How does a nanobody grip a surface where greasy and charged side chains lie side by side? The target, a YkvS family protein from Bacillaceae, has strands that display isoleucine, valine and tyrosine alongside glutamates. A binder must cover the nonpolar groups while leaving the acidic ones either in water or paired with polar partners.

Target sequence: MIKKLDRKSKAQVGEEILFTRQGKEHEGIVYKVQDNSVLVVISNDSKECLGYENNNTVVAHKNYCVLKPAKRFHN

Starting nanobody: QLQLVESGGGLVQAGGSMRLSCAASGFSDIIVIGWHRQAPGKQRELVAKILLDDIFYDDSVKGRFTISRDNTKNTVYLQMNSLKVEDTAVYYCAATVLIGGRIRHYWGQGTQVTVSS

Predicted complex (target, then binder):
Amino acid sequence: MIKKLDRKSKAQVGEEILFTRQGKEHEGIVYKVQDNSVLVVISNDSKECLGYENNNTVVAHKNYCVLKPAKRFHN
Amino acid sequence: QLQLVESGGGLVQAGGSMRLSCAASGFSDIIVIGWHRQAPGKQRELVAKILLDDIFYDDSVKGRFTISRDNTKNTVYLQMNSLKVEDTAVYYCAATVLIGGRIRHYWGQGTQVTVSS
Repeated sequence: MIKKLDRKSKAQVGEEILFTRQGKEHEGIVYKVQDNSVLVVISNDSKECLGYENNNTVVAHKNYCVLKPAKRFHN
Repeated sequence: QLQLVESGGGLVQAGGSMRLSCAASGFSDIIVIGWHRQAPGKQRELVAKILLDDIFYDDSVKGRFTISRDNTKNTVYLQMNSLKVEDTAVYYCAATVLIGGRIRHYWGQGTQVTVSS
């Protein structure tokens, strides 16, 4: 068995995450890191899909993956 | 449609000051806006950014550069003081937005800053 990317790395402020909620995938931008979770801003589409009153939500560290930052290598 | 246009670059002597501007047109909800720079032969690096209401600086410019924005004009500025030769680079405005449930990144064409000794 190979455990690639099985480490529980917390996202950092400014990183982009993908999480599933209510059976759909959502993307968010981390603006705060907490001990067990991140606070993220989500799109208006995701807010309306989830029935939220604002564009903020909390995602536990184990419930998201960090989207790879493609900008580091290219313009 | 969505466009970032930098201005204000040029030639300046070491110890001098310069102010860059970035006009963002067509954007409705910018989550991250800031400045990156790329010196010849180097990778593009973050200089300063505003994430929502929080400001972040690279250590190499902290105390010398100030990022600010004017939401009424949808414009972000980079005030660069005490300029050094190593600040010579192409400076790019960058914006991150959420559109249609997806994260999207936009870059300007860049403006050259040259600091002469």

All structures and binding outcomes here are computed predictions, and none has been measured in an experiment. Residues are numbered sequentially along each chain, without an antibody numbering scheme. Each step changes the working design, meaning the best nanobody so far.

## Step 1: positions 31 and 55

Q: What follows from changing I to V at position 31 in CDR1 and I to P at position 55 in CDR2?

A: The pair is predicted to be tolerated, with no clear gain or loss. Valine, one carbon smaller than isoleucine, still rests on target I29 but no longer reaches target V41. Neither residue at binder position 55 has a lasting contact with the target. The starting nanobody remains the working design.

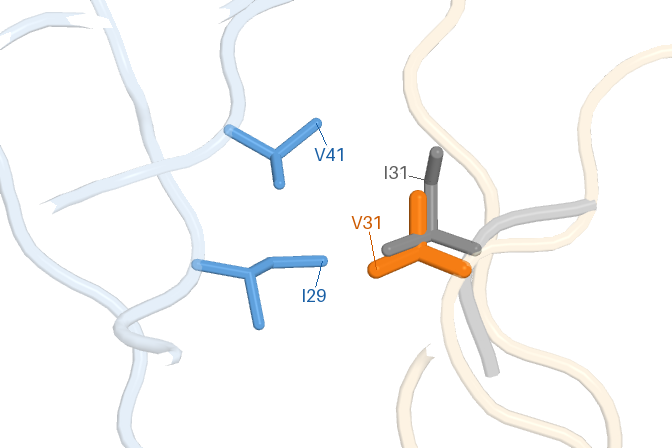
I to V at position 31, with the old side chain gray, the new one orange, and target I29 and V41 blue. The close-ups each come from a single predicted structure, whose polar contacts are dashed; the discussion ignores those that don't recur across predictions.

## Step 2: positions 31 and 104

Q: What if I to V at position 31 comes with R to Y at position 104 in CDR3?

A: This is predicted to be advantageous, and both changes are kept. Here valine covers target I29 and V41, as isoleucine did. Binder position 104 has no steady partner before or after, and binder R102 loses its salt bridge to target E27, so the contacts do not explain the gain.

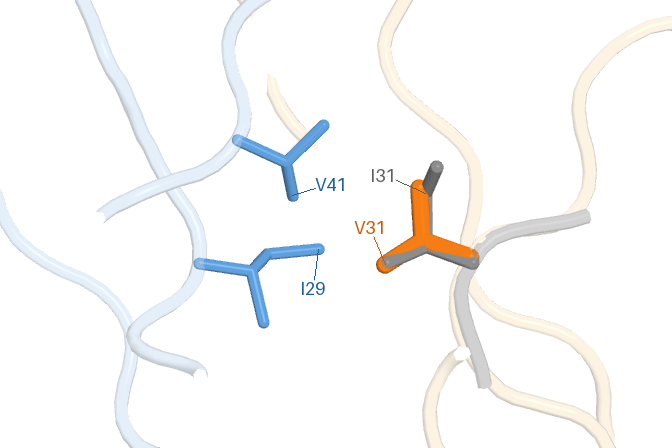
I to V at position 31, beside target I29 and V41.

## Step 3: position 96

Q: How does T to N at position 96 in CDR3 fare?

A: It is predicted to be damaging, so threonine stays. Threonine only grazes target E16 and I29, whereas asparagine hydrogen-bonds to E16, and binder V32 gains contact with target I29. Added contacts need not improve a design: the new bond may fail to repay the cost of stripping water from its polar partners.

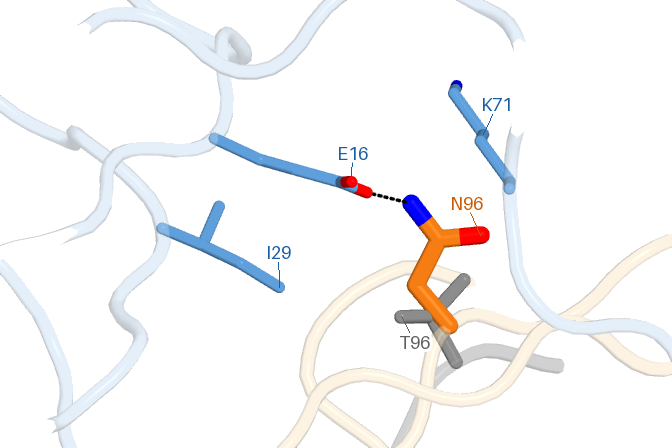
T to N at position 96, with target E16, I29 and K71.

## Step 4: positions 56, 101 and 104

Q: What comes of F to L at position 56 in CDR2, with G to S at position 101 and Y to R at position 104 in CDR3?

A: The set is predicted to be damaging and is dropped. Binder G101 makes backbone hydrogen bonds to target E27 and S43, which serine merely brushes, and neighbouring G100 loses its bond to target D45. Leucine gives up a faint contact with target V13, while position 104 stays unengaged. A disturbed CDR3 backbone is a plausible cause, though no change is isolated.

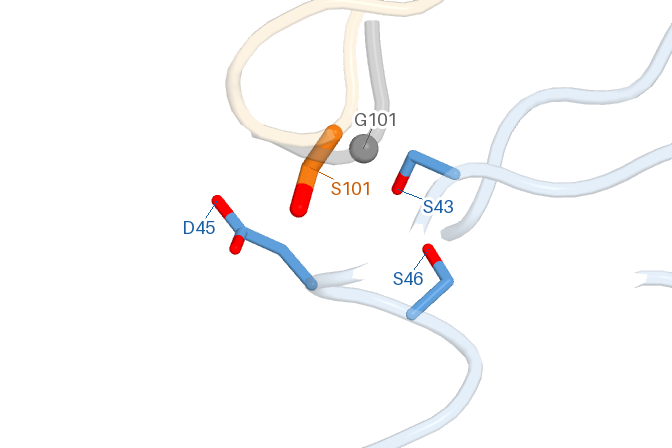
G to S at position 101, near target S43, D45 and S46.

## Step 5: positions 31, 52 and 103

Q: Consider V to I at position 31, L to N at position 52 in CDR2, and I to L at position 103 in CDR3. What results?

A: The combination is predicted to be severely damaging and is discarded. The variant cannot be placed reliably on the target. In the working design, L52 lies against target Y31, and I103 against target E16, E27 and I29. Asparagine may be too polar for the aromatic ring, or leucine may branch in an unsuitable place.

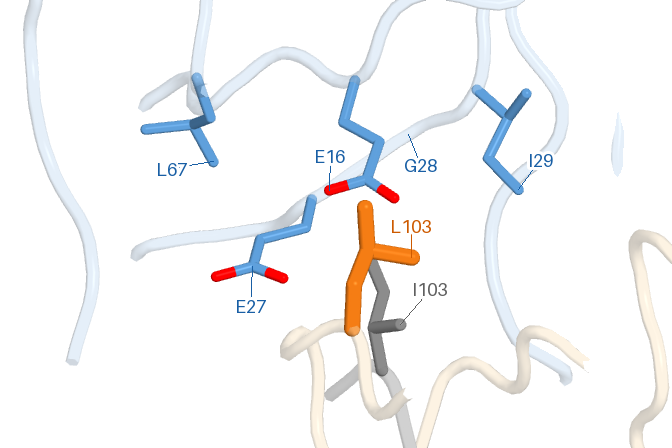
I to L at position 103, among target E16, E27, G28, I29 and L67.

## Step 6: positions 56, 98 and 103

Q: What about F to W at position 56, L to T at position 98 in CDR3, and I to R at position 103?

A: These are predicted to be severely damaging, and none is kept. No dependable binding arrangement emerges. Binder L98 ordinarily nestles against target I29, V41, I42 and S43, sharing I29 with binder I103. A short polar residue and a long charged one probably cover this patch poorly, although the bulky tryptophan could also contribute.

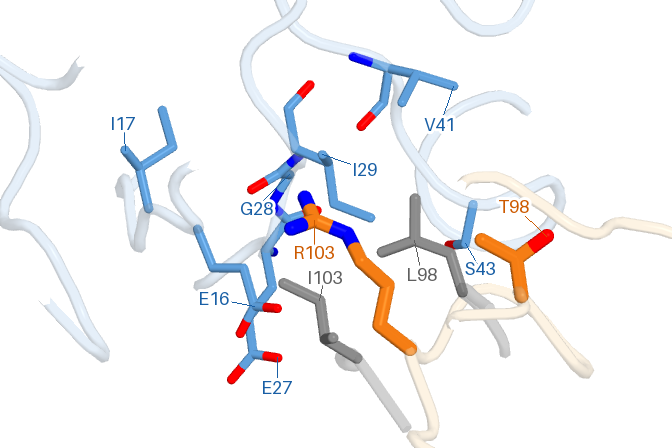
I to R at position 103 and L to T at position 98, overlaid on the earlier pose, with target E16, E27, I29, V41 and S43.

## Step 7: position 101

Q: What does G to E at position 101 do alone?

A: It is predicted to be damaging, and glycine stays. Glutamate lies against target K24 and H26, forms a salt bridge with K24 and keeps the backbone bond to target E27. The bond to target S43 shifts to binder G100. Together with the serine variant, this suggests that the loop fits best without a side chain here.

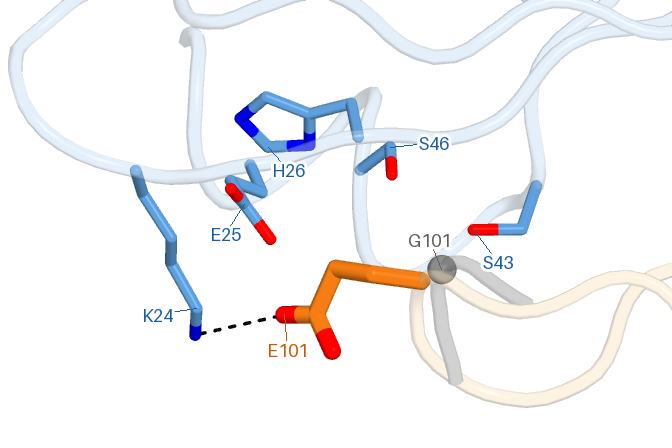
G to E at position 101, with target K24, H26 and S43.

## Step 8: positions 52 and 105

Q: How does the design respond to L to W at position 52 and H to Q at position 105 in CDR3?

A: The pair is predicted to be highly damaging and is set aside. With no trustworthy complex to inspect, only the old contacts offer clues. Tryptophan may be too large for leucine's place against target Y31, and glutamine may not reproduce histidine's hydrogen bond to target E16.

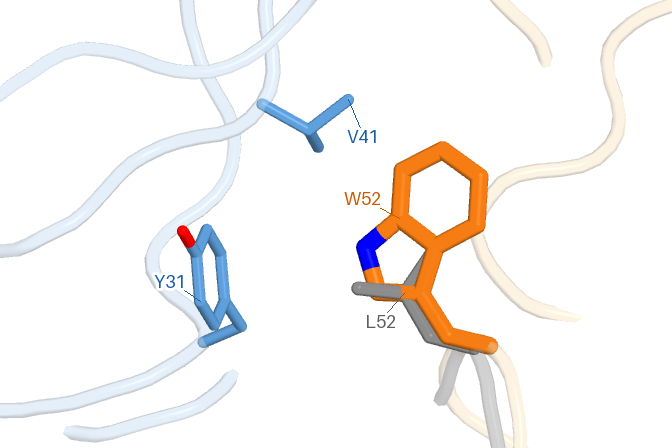
L to W at position 52, overlaid on the earlier pose beside target Y31 and V41.

## Step 9: position 53

Q: What is the effect of D to T at position 53 in CDR2?

A: The change is predicted to be advantageous and joins the working design. Neither residue holds a steady contact with the target, so direct contacts offer no explanation. Removing a negative charge next to binder L52 might help the loop settle, but that is an inference.

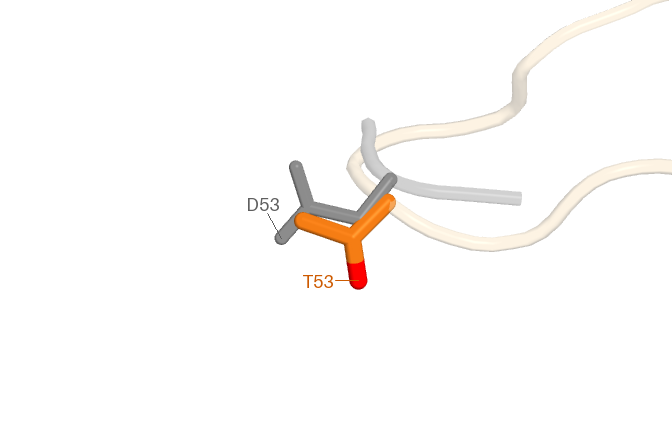
D to T at position 53, with no target residue near enough to draw.

## Step 10: positions 52, 101 and 104

Q: What happens with L to V at position 52, G to S at position 101 and Y to R at position 104?

A: Together they are predicted to be severely damaging and are rejected. Binder L52 now sits against target Y31 and V41, which the shorter valine hardly reaches. Serine keeps the backbone bond to target E27 but cedes target S43 to binder G100, which releases target D45. Arginine loses the contact that binder Y104 now makes with target R72. Any of these losses could matter.

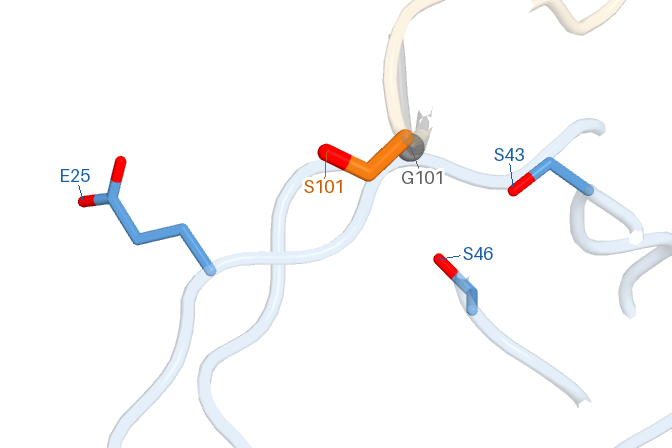
G to S at position 101, near target E25, S43 and S46.

## Step 11: positions 56 and 99

Q: How do F to Y at position 56 and I to R at position 99 in CDR3 fare?

A: They are predicted to be damaging, leaving the working design as it is. Tyrosine only skims target V13, where phenylalanine sits snugly, and binder L52 loses target V41. Position 99 touches target S43 and D45 lightly either way. The added hydroxyl may suit a nonpolar spot poorly, though it is not tested alone.

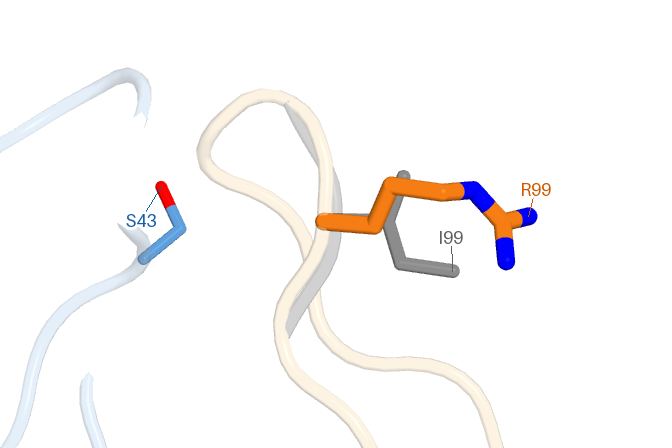
I to R at position 99, beside target S43.

## Step 12: positions 99 and 106

Q: What follows from I to L at position 99 and Y to N at position 106, both in CDR3?

A: The pair is predicted to be highly damaging and is dropped. The variant finds no convincing position on the target. Binder I99 only brushes target S43 and D45, as binder Y106 does target H74, so these contacts hardly account for the loss. The tyrosine ring may help support the loop itself.

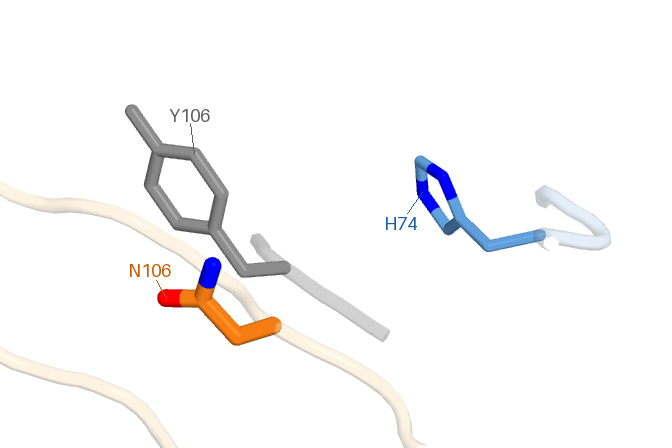
Y to N at position 106, beside target H74.

## Step 13: positions 52 and 103

Q: L to F at position 52 and I to V at position 103 both preserve nonpolar character. What is the outcome?

A: They are predicted to be severely damaging, and neither is retained. Phenylalanine maintains leucine's contacts with target Y31 and V41. Valine keeps target E16 and the backbone bond to target E27, but loses its packing against E27 and I29 and a backbone bond to target R72. This points to isoleucine's extra reach, without clearing phenylalanine.

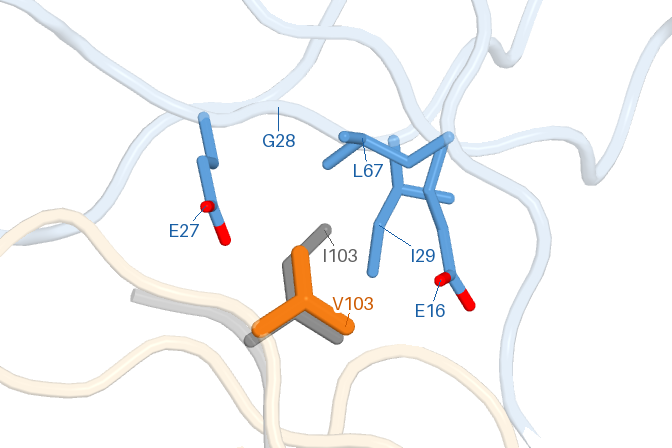
I to V at position 103, among target E16, E27, G28, I29 and L67.

## Step 14: positions 97, 98 and 104

Q: Within CDR3, what do V to T at position 97, L to V at position 98 and Y to R at position 104 do?

A: The set is predicted to be highly damaging and is discarded. At position 98, valine holds target I29, I42 and S43 but falls short of V41. Arginine forfeits tyrosine's contact with target R72, whose like charge may repel it. Position 97 engages nothing steadily on the target, making the other changes likelier causes.

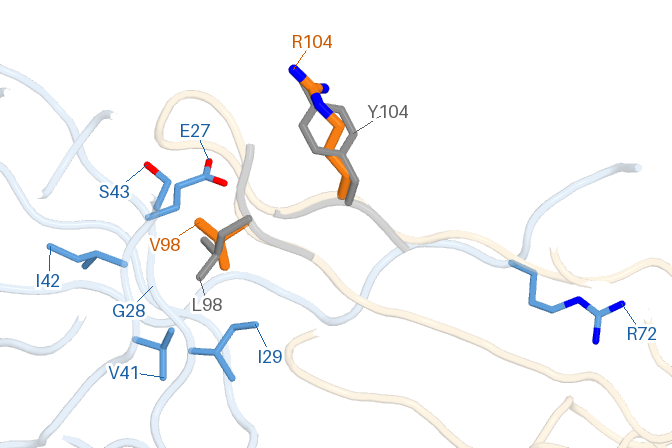
L to V at position 98 and Y to R at position 104, with target I29, V41, I42, S43 and R72.

## Step 15: positions 52, 100 and 105

Q: Take L to I at position 52, G to L at position 100 in CDR3, and H to D at position 105. What happens?

A: This is predicted to be severely damaging and is not adopted. The binding geometry becomes uncertain. Aspartate would put a negative charge where histidine bonds to the acidic target E16. Leucine could hinder the backbone bond from binder position 100 to target D45, and isoleucine could fit target Y31 and V41 differently.

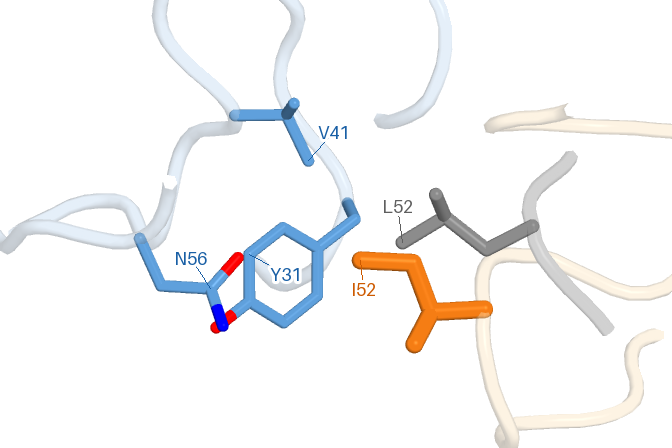
L to I at position 52, with target Y31, V41 and N56.

## Step 16: positions 56, 102 and 106

Q: What results from F to V at position 56, R to Q at position 102 in CDR3, and Y to G at position 106?

A: The changes are predicted to be highly damaging and are left behind. No reliable complex is modelled. In the working design, R102 again forms a salt bridge with target E27, despite lying near the positive target K3 and R72. Neutral glutamine cannot form that bridge, and the rings facing target V13 and H74 vanish too, so the causes cannot be separated.

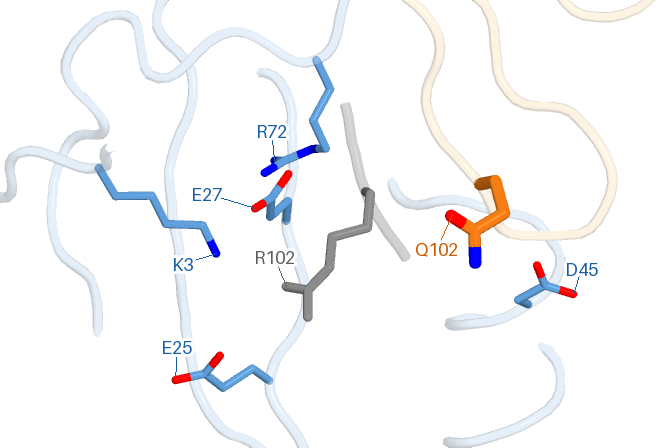
R to Q at position 102, overlaid on the earlier pose, with target K3, E27 and R72.

## Step 17: positions 104 and 106

Q: How do Y to E at position 104 and Y to S at position 106 affect the design?

A: They are predicted to be severely damaging, so both tyrosines stay. Glutamate might seem a natural partner for target R72, yet the variant has no credible placement. Losing the broad rings beside target R72 and H74 may cost packing, loop support or both.

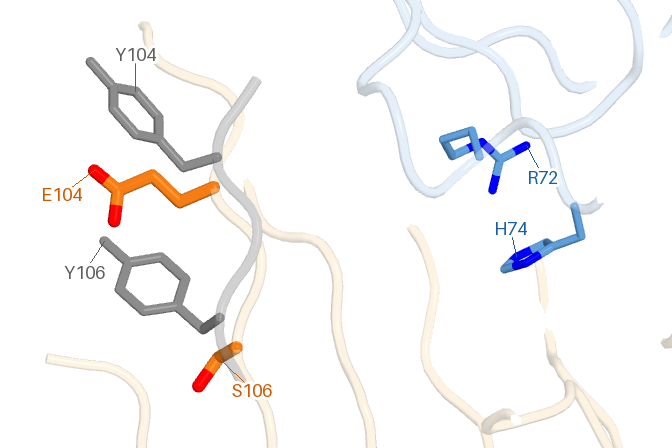
Y to E at position 104 and Y to S at position 106, with target R72 and H74.

## Step 18: positions 55, 97 and 99

Q: What comes of combining I to P at position 55, V to T at position 97 and I to R at position 99?

A: The combination is predicted to be advantageous, and all three changes are kept. Positions 55 and 97 still lack steady target partners, and arginine grazes target S43 and D45 as isoleucine did. Binder V32 gains contact with target I29, but it also does so in step 3, so the contacts leave the gain unexplained. Each change appears earlier in a set that brings no improvement, a warning against judging one change by its group.

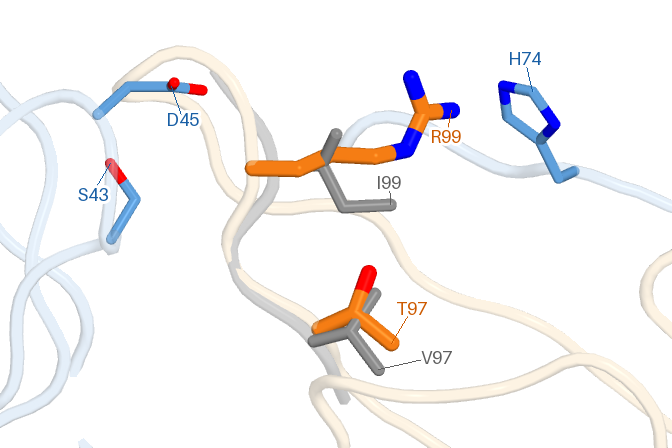
I to R at position 99 and V to T at position 97, with target S43, D45 and H74.

## The resulting design

Step 18 gives the best design overall, predicted to be far better than the start and with a confidently modelled interface. It carries the new residues V31, T53, P55, T97, R99 and Y104.

Final nanobody: QLQLVESGGGLVQAGGSMRLSCAASGFSDIVVIGWHRQAPGKQRELVAKILLTDPFYDDSVKGRFTISRDNTKNTVYLQMNSLKVEDTAVYYCAATTLRGGRIYHYWGQGTQVTVSS

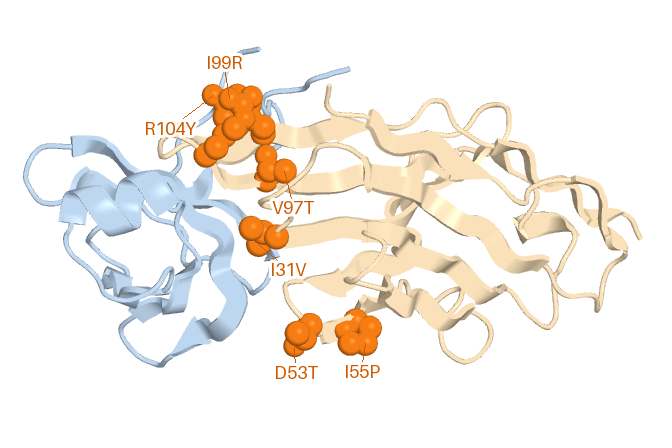
The whole final complex, with the target pale blue, the binder pale orange, and side chains that differ from the start as orange spheres.

## What this target wants

The predictions favor closely fitted nonpolar side chains over target I29, Y31 and V41, supplied by binder V31, V32, L51, L52, L98 and I103. Binder F56 and framework W107 add aromatic contacts with target V13 and F73, respectively. For the polar surroundings, they favor binder glycines at 100 and 101, whose backbones bond to target D45, E27 and S43. Binder I103 also bonds through the backbone to target E27, binder R102 lies against that glutamate, and binder H105 pairs with target E16.

The predictions argue against adding side chains to those glycines, placing asparagine at binder position 96, reshaping binder L52, F56, L98 or I103, and replacing binder Y104, H105 or Y106, although most of that evidence comes from grouped changes. They favor preserving this core and exploring peripheral loop positions, such as 53, 55, 97 and 99.